# Nanobody design review: a glutathione peroxidase interface

The target is glutathione peroxidase from Betaproteobacteria: MGRTSRALQMTLQTKAASAAFLLLISSSVLGAQPAEKNSACPALWQKTFPRLQDDKPQDLCQYGGKVALVVNTASYCGFTSQYEGLEKVYARYQAQGLVVLGFPSNDFGQQEPGNSKQIADFCFNTYGVKFPMFAKTSVTGNAANPLFRELAHQTGSTPRWNFHKYLVDRQGKVVGAFHSETTPEDARLIAAIQKALKAP

The starting nanobody, numbered sequentially along its chain: QVQLVESGGGLVQPGGSLRLSCAASRSILGVVFAGWYRQAPGKERESVASHLVKNFIMYADSVKGRFTISRDNAKNTVYLQMNSLKPEDTAVYYCTTGRPGERPNSWGQGTQVTVSS

Computed backbone of the complex, before any changes:
């Protein structure tokens, strides 16, 4: 026991890997990666995006089983007051399994030119947004990020301006697309959210 | 719809100052955005300074501490005070505003700023 543990420690210190230590790490990594990815997370959510405030990688699989309202946003936009409505909808339905996911983008009219600190200060501190926001990204055209490419593919509806909205059900299926003029308080959007929340 | 007319550009030596004005043909009360962009030859247009709702002000890192955006709602005018000008500030400067529900934003025709000895 002591000699085997020492040899394993010494191998780890000299080669950065002991057989027993590497085997334990390898077993844990092996068991966690391949089996759980395929069965637990819808394909739509099998993506990683940096968090707006600090660029910390966020595995979107954490939103599996939730109803998600996915929105491309901009600070310099005529629809920017929708941040308030989005936060009210999030606060109202969060306990029932709603999440709102905000994706800042400069794709439309160069209306999100700020850096991550400026965007975060505006949405979190000025508008009091509490729902997840991600680092600035492209949402349309050939440069669209993988999430927005798939959202557009599933609906036949690509964002044409800021504050386009996709509704995703608990199974990761896109069940609605709403263009920019559809406010968060719009009765059709609210009804669609409520319907998705009631489904298993 | 709204017309924006920039003025105050010109030729200035490095270290000099200019004040740009942007006159709007309609009230700028209630705009969600008023700001300045610039475009140098062969470069993409970039944001310089902006005044958003709730008195939120953004500056590009390259101009922070040297440029100041302000506005006079009674005169329907947006200003850009540019101090300590550098040759890298040479560009056409555009004023832009956005109103609730508007797309795209309104833009001016631009005013040339040239910083050289």
């Amino acid at each position: 026991m002591g000699r085997t543990s020492r040899a394993l420690q010494m191998t780890l210190q000299t080669k950065a890997a002991s057989a027993a230590f590497l085997l334990l790490i390898s077993s844990s990594v092996l068991g966690a990666q391949p089996a759980e990815k395929n069965s637990a997370c819808p394909a739509l959510w099998q993506k990683t995006f940096p968090r707006l405030q600090d660029d910390k990688p966020q595995d979107l699989c954490q939103y599996g089983g939730k109803v998600a309202l996915v929105v491309n946003t901009a600070s310099y936009c005529g629809f920017t007051s929708q941040y308030e409505g989005l936060e009210k909808v999030y606060a109202r339905y969060q306990a029932q399994g709603l999440v709102v996911l905000g994706f800042p983008s400069n794709d439309f009219g160069q209306q999100e030119p700020g850096n991550s600190k400026q965007i975060a200060d505006f949405c979190f501190n000025t508008y009091g947004v509490k729902f997840p926001m991600f680092a600035k990204t492209s949402v349309t055209g050939n440069a669209a990020n993988p999430l927005f490419r798939e959202l557009a593919h599933q609906t036949g509806s690509t964002p044409r301006w800021n504050f386009h909205k996709y509704l995703v059900d608990r199974q990761g299926k896109v069940v609605g697309a709403f263009h920019s003029e559809t406010t968060p308080e719009d009765a059709r959007l609210i009804a669609a959210i409520q319907k998705a929340l009631k489904a298993p | 719809q709204v017309q924006l007319v920039e003025s105050g550009g010109g030729l200035v030596q490095p270290g000099g100052s200019l004040r740009l004005s942007c006159a709007a043909s309609r009230s700028i009360l209630g705009v969600v955005f008023a700001g300045w962009y610039r475009q140098a030859p062969g470069k993409e247009r970039e944001s310089v300074a902006s005044h958003l709702v709730k008195n939120f002000i953004m500056y590009a890192d390259s101009v922070k501490g040297r440029f100041t955006i302000s506005r006079d709602n009674a005169k329907n005018t947006v200003y850009l005070q540019m101090n300590s000008l550098k040759p890298e500030d040479t560009a056409v400067y555009y004023c832009t505003t956005g109103r609730p529900g508007e797309r795209p934003n309104s833009w001016g025709q631009g005013t040339q700023v040239t910083v050289s000895s």

Nothing here is measured; all structures and effects on binding are model predictions.

## CDR3 and the surface around target Tyr76

The first design makes Asn105Gln in the binder's CDR3, where asparagine hydrogen-bonds to target Gln111. As a result, predicted affinity increases, and this becomes the current lead. Glutamine keeps that bond, rests against Gln111 and also bonds to the target's Gly109 backbone, probably thanks to its extra reach.

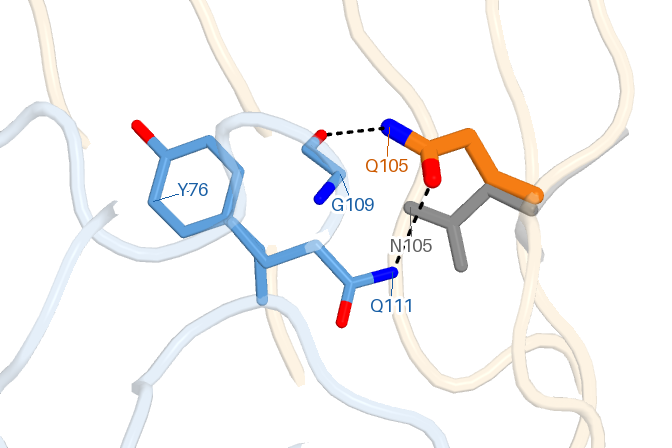
Asn105Gln near target Gly109 and Gln111, with the old side chain gray, the new one orange and target residues blue. The close-ups each come from a single predicted structure, whose polar contacts are dashed; the description keeps to bonds found in a majority of the models.

Next come Phe33Tyr in CDR1 and Met58Tyr in CDR2. Both old residues lie against target Tyr76, and methionine also meets Gln118. For this pair, predicted binding is far lower, and the lead stays. The model cannot place the binder reliably. Crowding around Tyr76 is plausible, but neither substitution can be singled out.

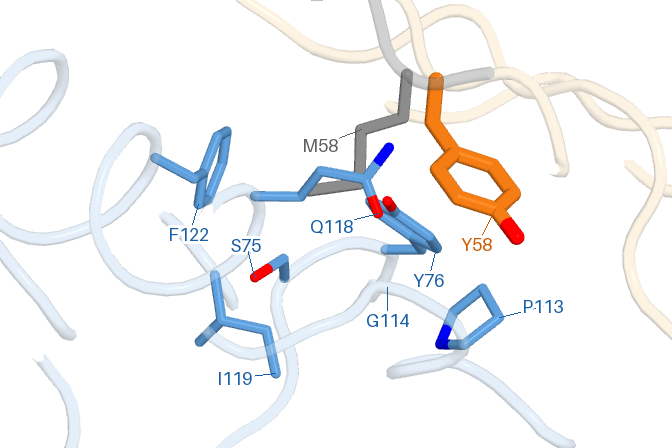
Met58Tyr near target Tyr76, Gln118 and Phe122.

Arg99His changes a CDR3 residue that only grazes target Gly78. Think of it as neutral for predicted binding; it is not kept. Histidine is equally peripheral, which likely explains the indifference, though binder Val32 now meets Gly78.

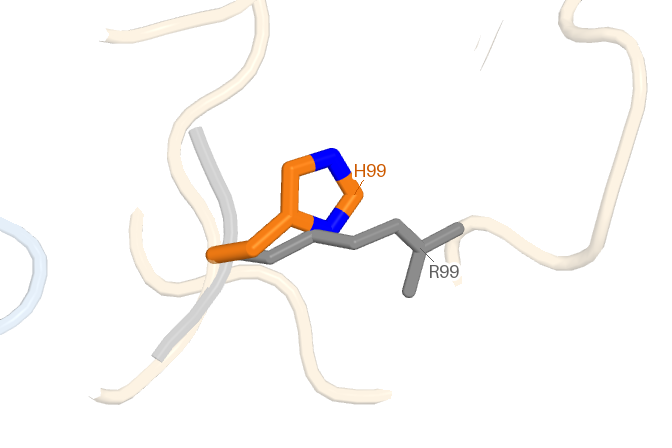
Arg99His, with no target residue near enough to draw.

Gly98Asn and Pro104Arg come together in CDR3. Glycine has no stable target contact, and proline just brushes target Trp161. As a result of the pair, modelled affinity increases, making this the current lead. Asn98 hydrogen-bonds to the target's Tyr76 backbone, Arg104 lies against Trp161, and binder Val32 meets Gly78. These gains apparently outweigh losing the Gly109 bond, one bond from binder Arg45 to target Gln110, and binder Lys54's salt bridge to target Glu84. Neither substitution can take sole credit.

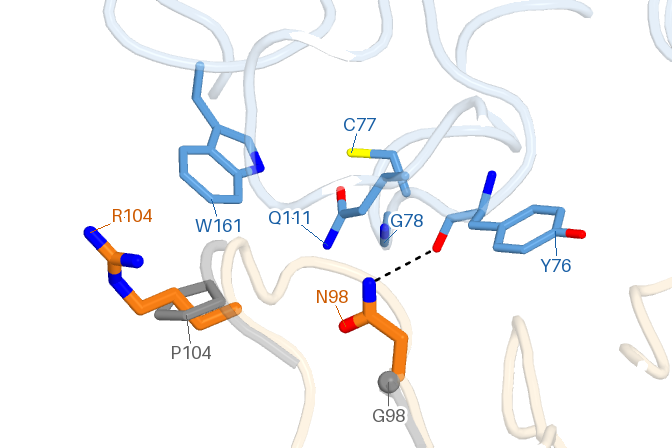
Gly98Asn and Pro104Arg near target Tyr76, Gly78 and Trp161.

Gly101Asn alters a CDR3 residue whose backbone hydrogen-bonds to that of target Gly78. For this substitution, predicted binding is steady, and the lead is unchanged. The bond survives, presumably because it needs no particular side chain, and the Lys54 salt bridge returns.

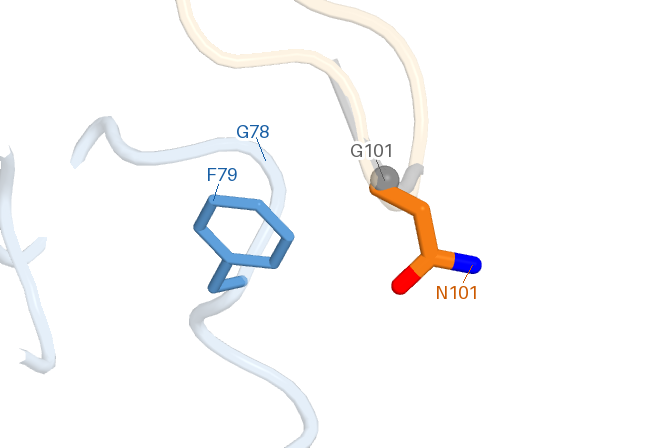
Gly101Asn beside target Gly78 and Phe79.

## The CDR2 flank and the Trp161 patch

Phe56Asp replaces a CDR2 ring resting on target Asp121 and Phe122. Think of it as neutral for computed binding; it is not adopted. Aspartate brings a like charge near Asp121 but hydrogen-bonds to target Thr126. Elsewhere, Lys54 regains its salt bridge and Arg45 loses its backbone bond to Gln110. Gains and losses may cancel.

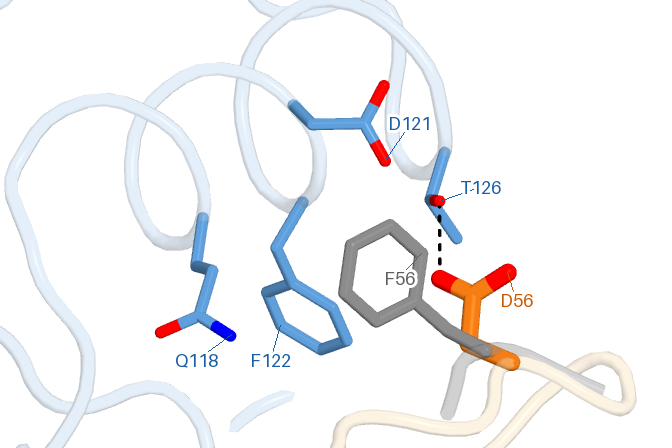
Phe56Asp near target Asp121, Phe122 and Thr126.

Another design combines Phe33Ala, at the contact with target Tyr76, and Arg103Pro in CDR3. The arginine lies against target Phe79 and Trp161, bonds through its backbone to Gln111 and Trp161, and forms a salt bridge with Glu181. As a result of these substitutions, predicted affinity decreases, so the lead stands. Alanine still touches Tyr76, and proline keeps everything except the salt bridge. That loss may matter, as may binder Val32 leaving Gly78.

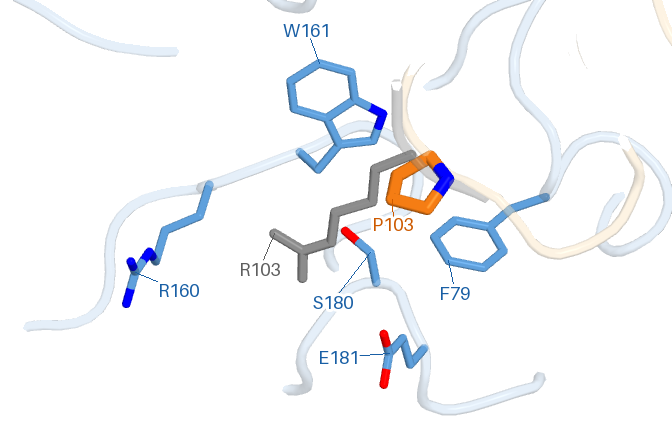
Arg103Pro near target Phe79, Trp161 and Glu181.

Phe33Ala is then paired with Arg103Tyr, changing the same contacts. For this combination, expected binding is steady, and it is not carried forward. Tyrosine preserves the packing and backbone bonds and hydrogen-bonds to target Glu181, while binder contacts around Tyr76 rearrange. Only position 103 differs from the previous design, suggesting that a large side chain able to engage Glu181 suits it better than proline.

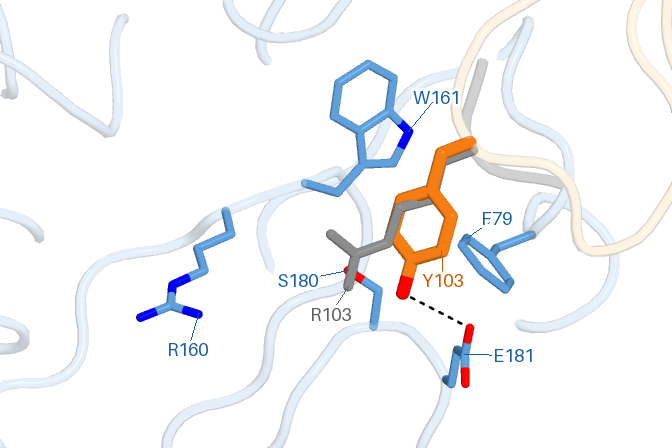
Arg103Tyr near target Phe79, Trp161 and Glu181.

In CDR2, Lys54His accompanies Phe56Glu. Lysine lies along target Thr126 and Tyr127, and phenylalanine against Asp121 and Phe122. Think of the pair as a downgrade to predicted binding; the lead stays. His54 touches only Thr126, while Glu56 bonds to Thr126 and sits near the like-charged Asp121. Since aspartate at 56 is tolerated, losing lysine is the likelier cause, though it is not isolated.

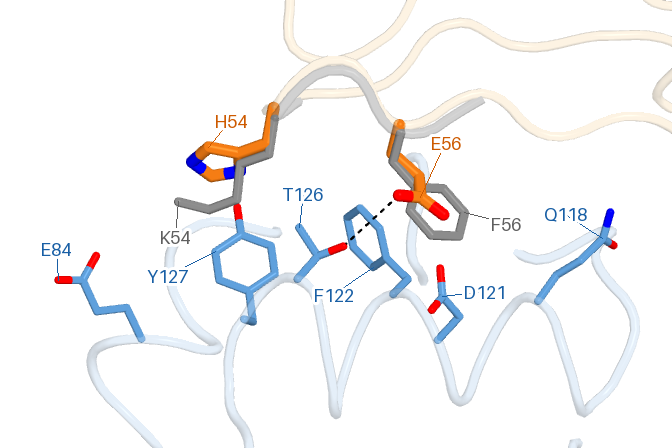
Lys54His and Phe56Glu near target Asp121, Thr126 and Tyr127.

Val32Asp in CDR1 comes with Arg103Tyr. Valine touches target Gly78, and arginine spans Phe79, Trp161 and Glu181. As a result of the two, modelled affinity decreases sharply, and both are discarded. Asp32 still meets Gly78; Tyr103 bonds to Glu181 but lacks the backbone bond to Gln111. With Tyr103 tolerated earlier, suspicion falls on aspartate, whose charge may be costly to shield from water here.

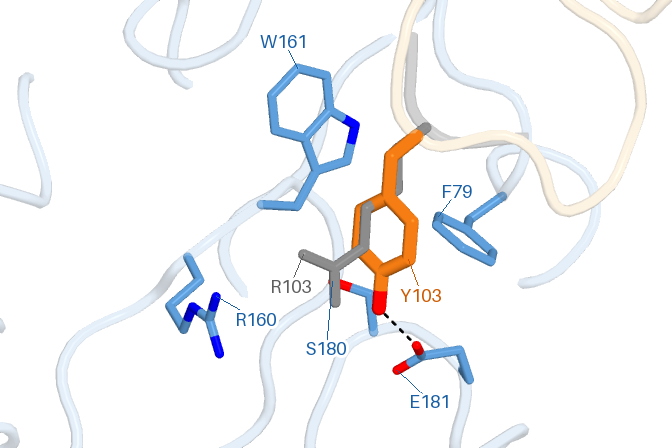
Arg103Tyr near target Phe79, Trp161, Ser180 and Glu181.

## CDR3 beside target Gly78

Gly101Gln revisits the backbone bond to target Gly78. For glutamine, predicted binding is steady, leaving the lead in place. The bond persists, the side chain reaches target Phe79, and the Lys54 salt bridge reappears. Again, the backbone seems to do the work.

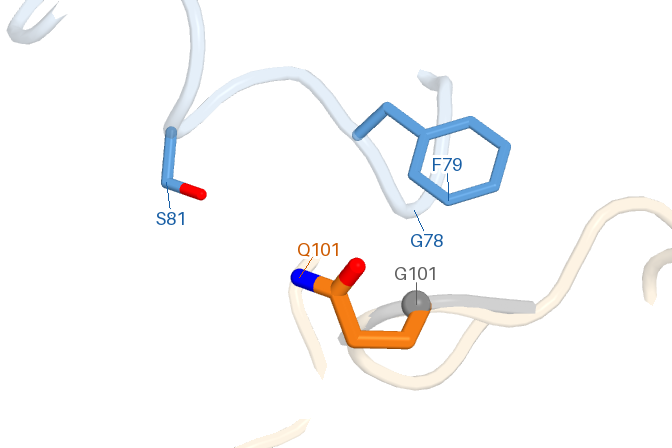
Gly101Gln near target Gly78, Phe79 and Ser81.

Pro100Ser changes a residue that only skims target Gly78. Think of it as neutral for predicted binding; it is not kept. Serine is just as marginal, so proline's rigidity seems dispensable.

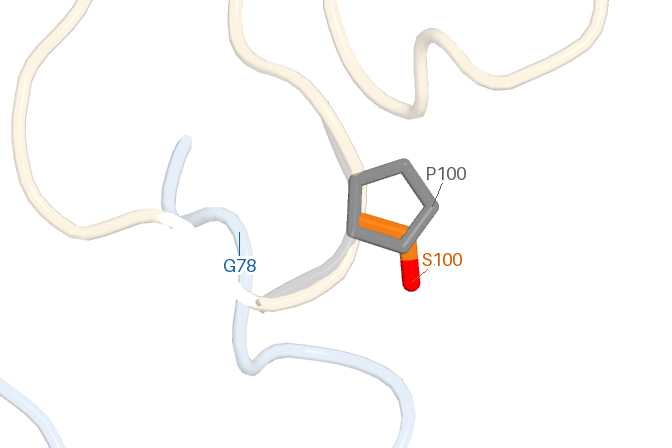
Pro100Ser beside target Gly78.

## The aromatic surfaces: Tyr76, Phe122 and Trp161

Leu52Tyr in CDR2 is combined with Arg104Lys. Leucine contacts target Tyr76 and Phe122, and arginine meets Trp161. As a result of the pair, predicted affinity decreases steeply, and the lead remains. Lys104 still touches Trp161 and Tyr52 adds a hydrogen bond to Tyr76, but binder Val53 loses target Phe122 and Tyr127. The larger ring may displace CDR2, although a cost from lysine cannot be excluded.

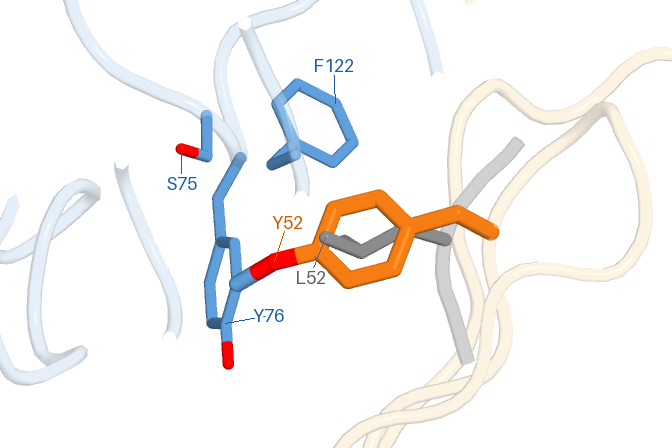
Leu52Tyr near target Ser75, Tyr76 and Phe122.

Asn98Tyr replaces the amide bonded to the target's Tyr76 backbone. For this substitution, computed binding is far lower, and it is dropped. No dependable complex emerges. Glycine and asparagine both fit here, so the ring is probably too bulky.

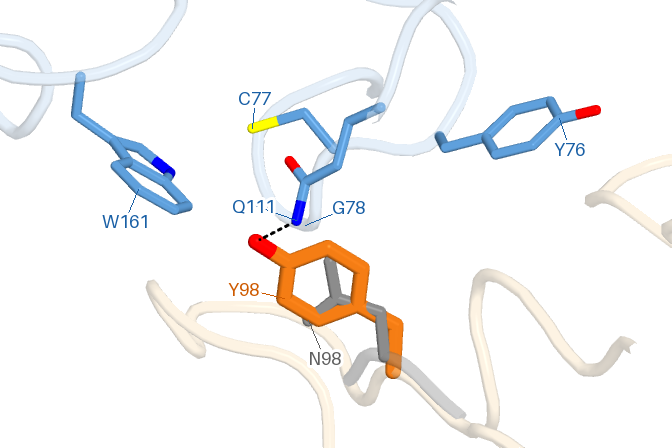
Asn98Tyr near target Tyr76, Gly78 and Trp161.

Leu52Asp changes only the leucine against target Tyr76 and Phe122. Think of it as a large downgrade to predicted binding; the lead is unchanged. Aspartate keeps only Phe122, and binder Val53 again loses both aromatic partners. Both designs altering 52 suggest that this site needs a medium-sized nonpolar side chain that keeps CDR2 seated.

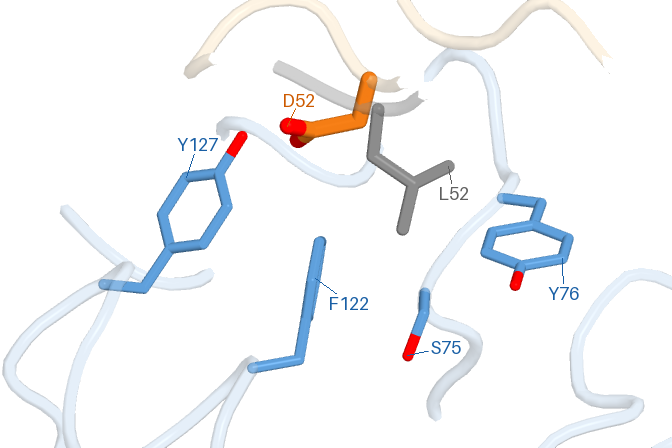
Leu52Asp near target Tyr76, Phe122 and Tyr127.

Phe33Met replaces the CDR1 ring against target Tyr76. As a result, predicted affinity increases, and this becomes the current lead. Methionine keeps the contact, and binder Ser47 takes over from Ser50 in hydrogen-bonding to Tyr76. Binder Lys54 regains Glu84, and binder Asp61 bonds to target Asn115. A slimmer, flexible side chain may let the surrounding surface settle more closely.

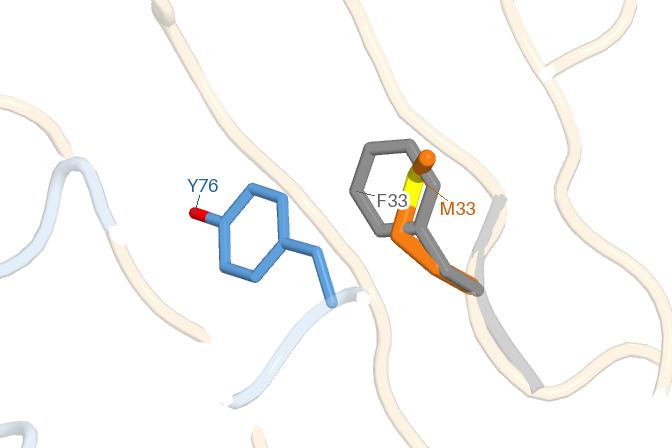
Phe33Met against target Tyr76.

Arg103Tyr now appears alone, replacing the arginine that meets target Phe79, Trp161 and Glu181. For this substitution, predicted binding is steady, so arginine stays. Tyrosine keeps the packing and backbone bonds, with a hydrogen bond replacing the salt bridge. Positive charge appears optional here, which strengthens the earlier case against Asp32.

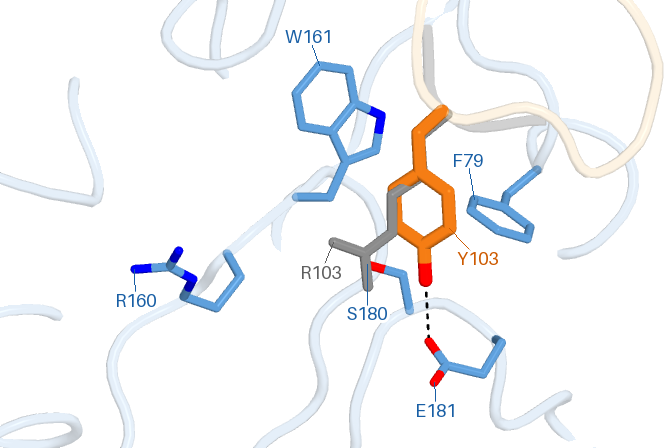
Arg103Tyr near target Phe79, Trp161 and Glu181.

## What this target wants

The best design carries Phe33Met, Gly98Asn, Pro104Arg and Asn105Gln. It is predicted to bind far better than the start, with a confidently modelled interface.

Its sequence: QVQLVESGGGLVQPGGSLRLSCAASRSILGVVMAGWYRQAPGKERESVASHLVKNFIMYADSVKGRFTISRDNAKNTVYLQMNSLKPEDTAVYYCTTNRPGERRQSWGQGTQVTVSS

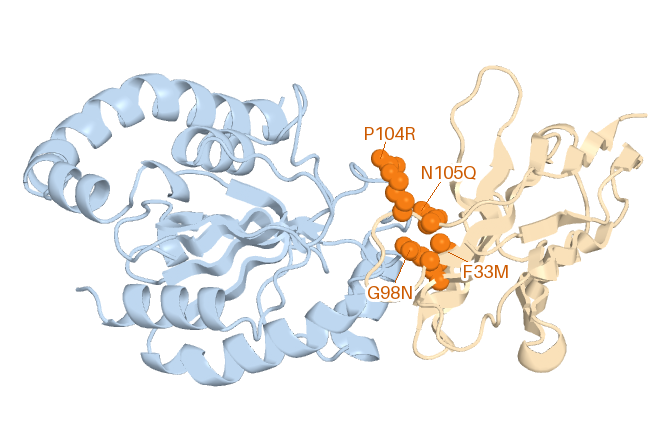
The final complex, with the target pale blue, the binder pale orange and side chains differing from the start as orange spheres.

The predictions favor a close fit around target Tyr76, supplied by binder Met33, Leu52 and Met58, with framework Tyr37 and Ser47. Leu52 and Val53 offer nonpolar surface to target Phe122, and Lys54 lies along Tyr127 and pairs with Glu84.

In CDR3, they favor amides at 98 and 105, for the target's Tyr76 backbone and Gln111. Position 103 suits arginine or tyrosine, which cover target Phe79 and Trp161 while bonding to Glu181. Arg104 arrives with Asn98 but has no steady contact in the final model, so its value is uncertain. Binder positions 56 and 99 to 101 tolerate the single substitutions tried.

The predictions argue most clearly against aspartate at 52 and tyrosine at 98. Evidence from paired substitutions also warns against aspartate at 32, tyrosine at 52, histidine at 54, proline at 103, and tyrosines at 33 and 58 together.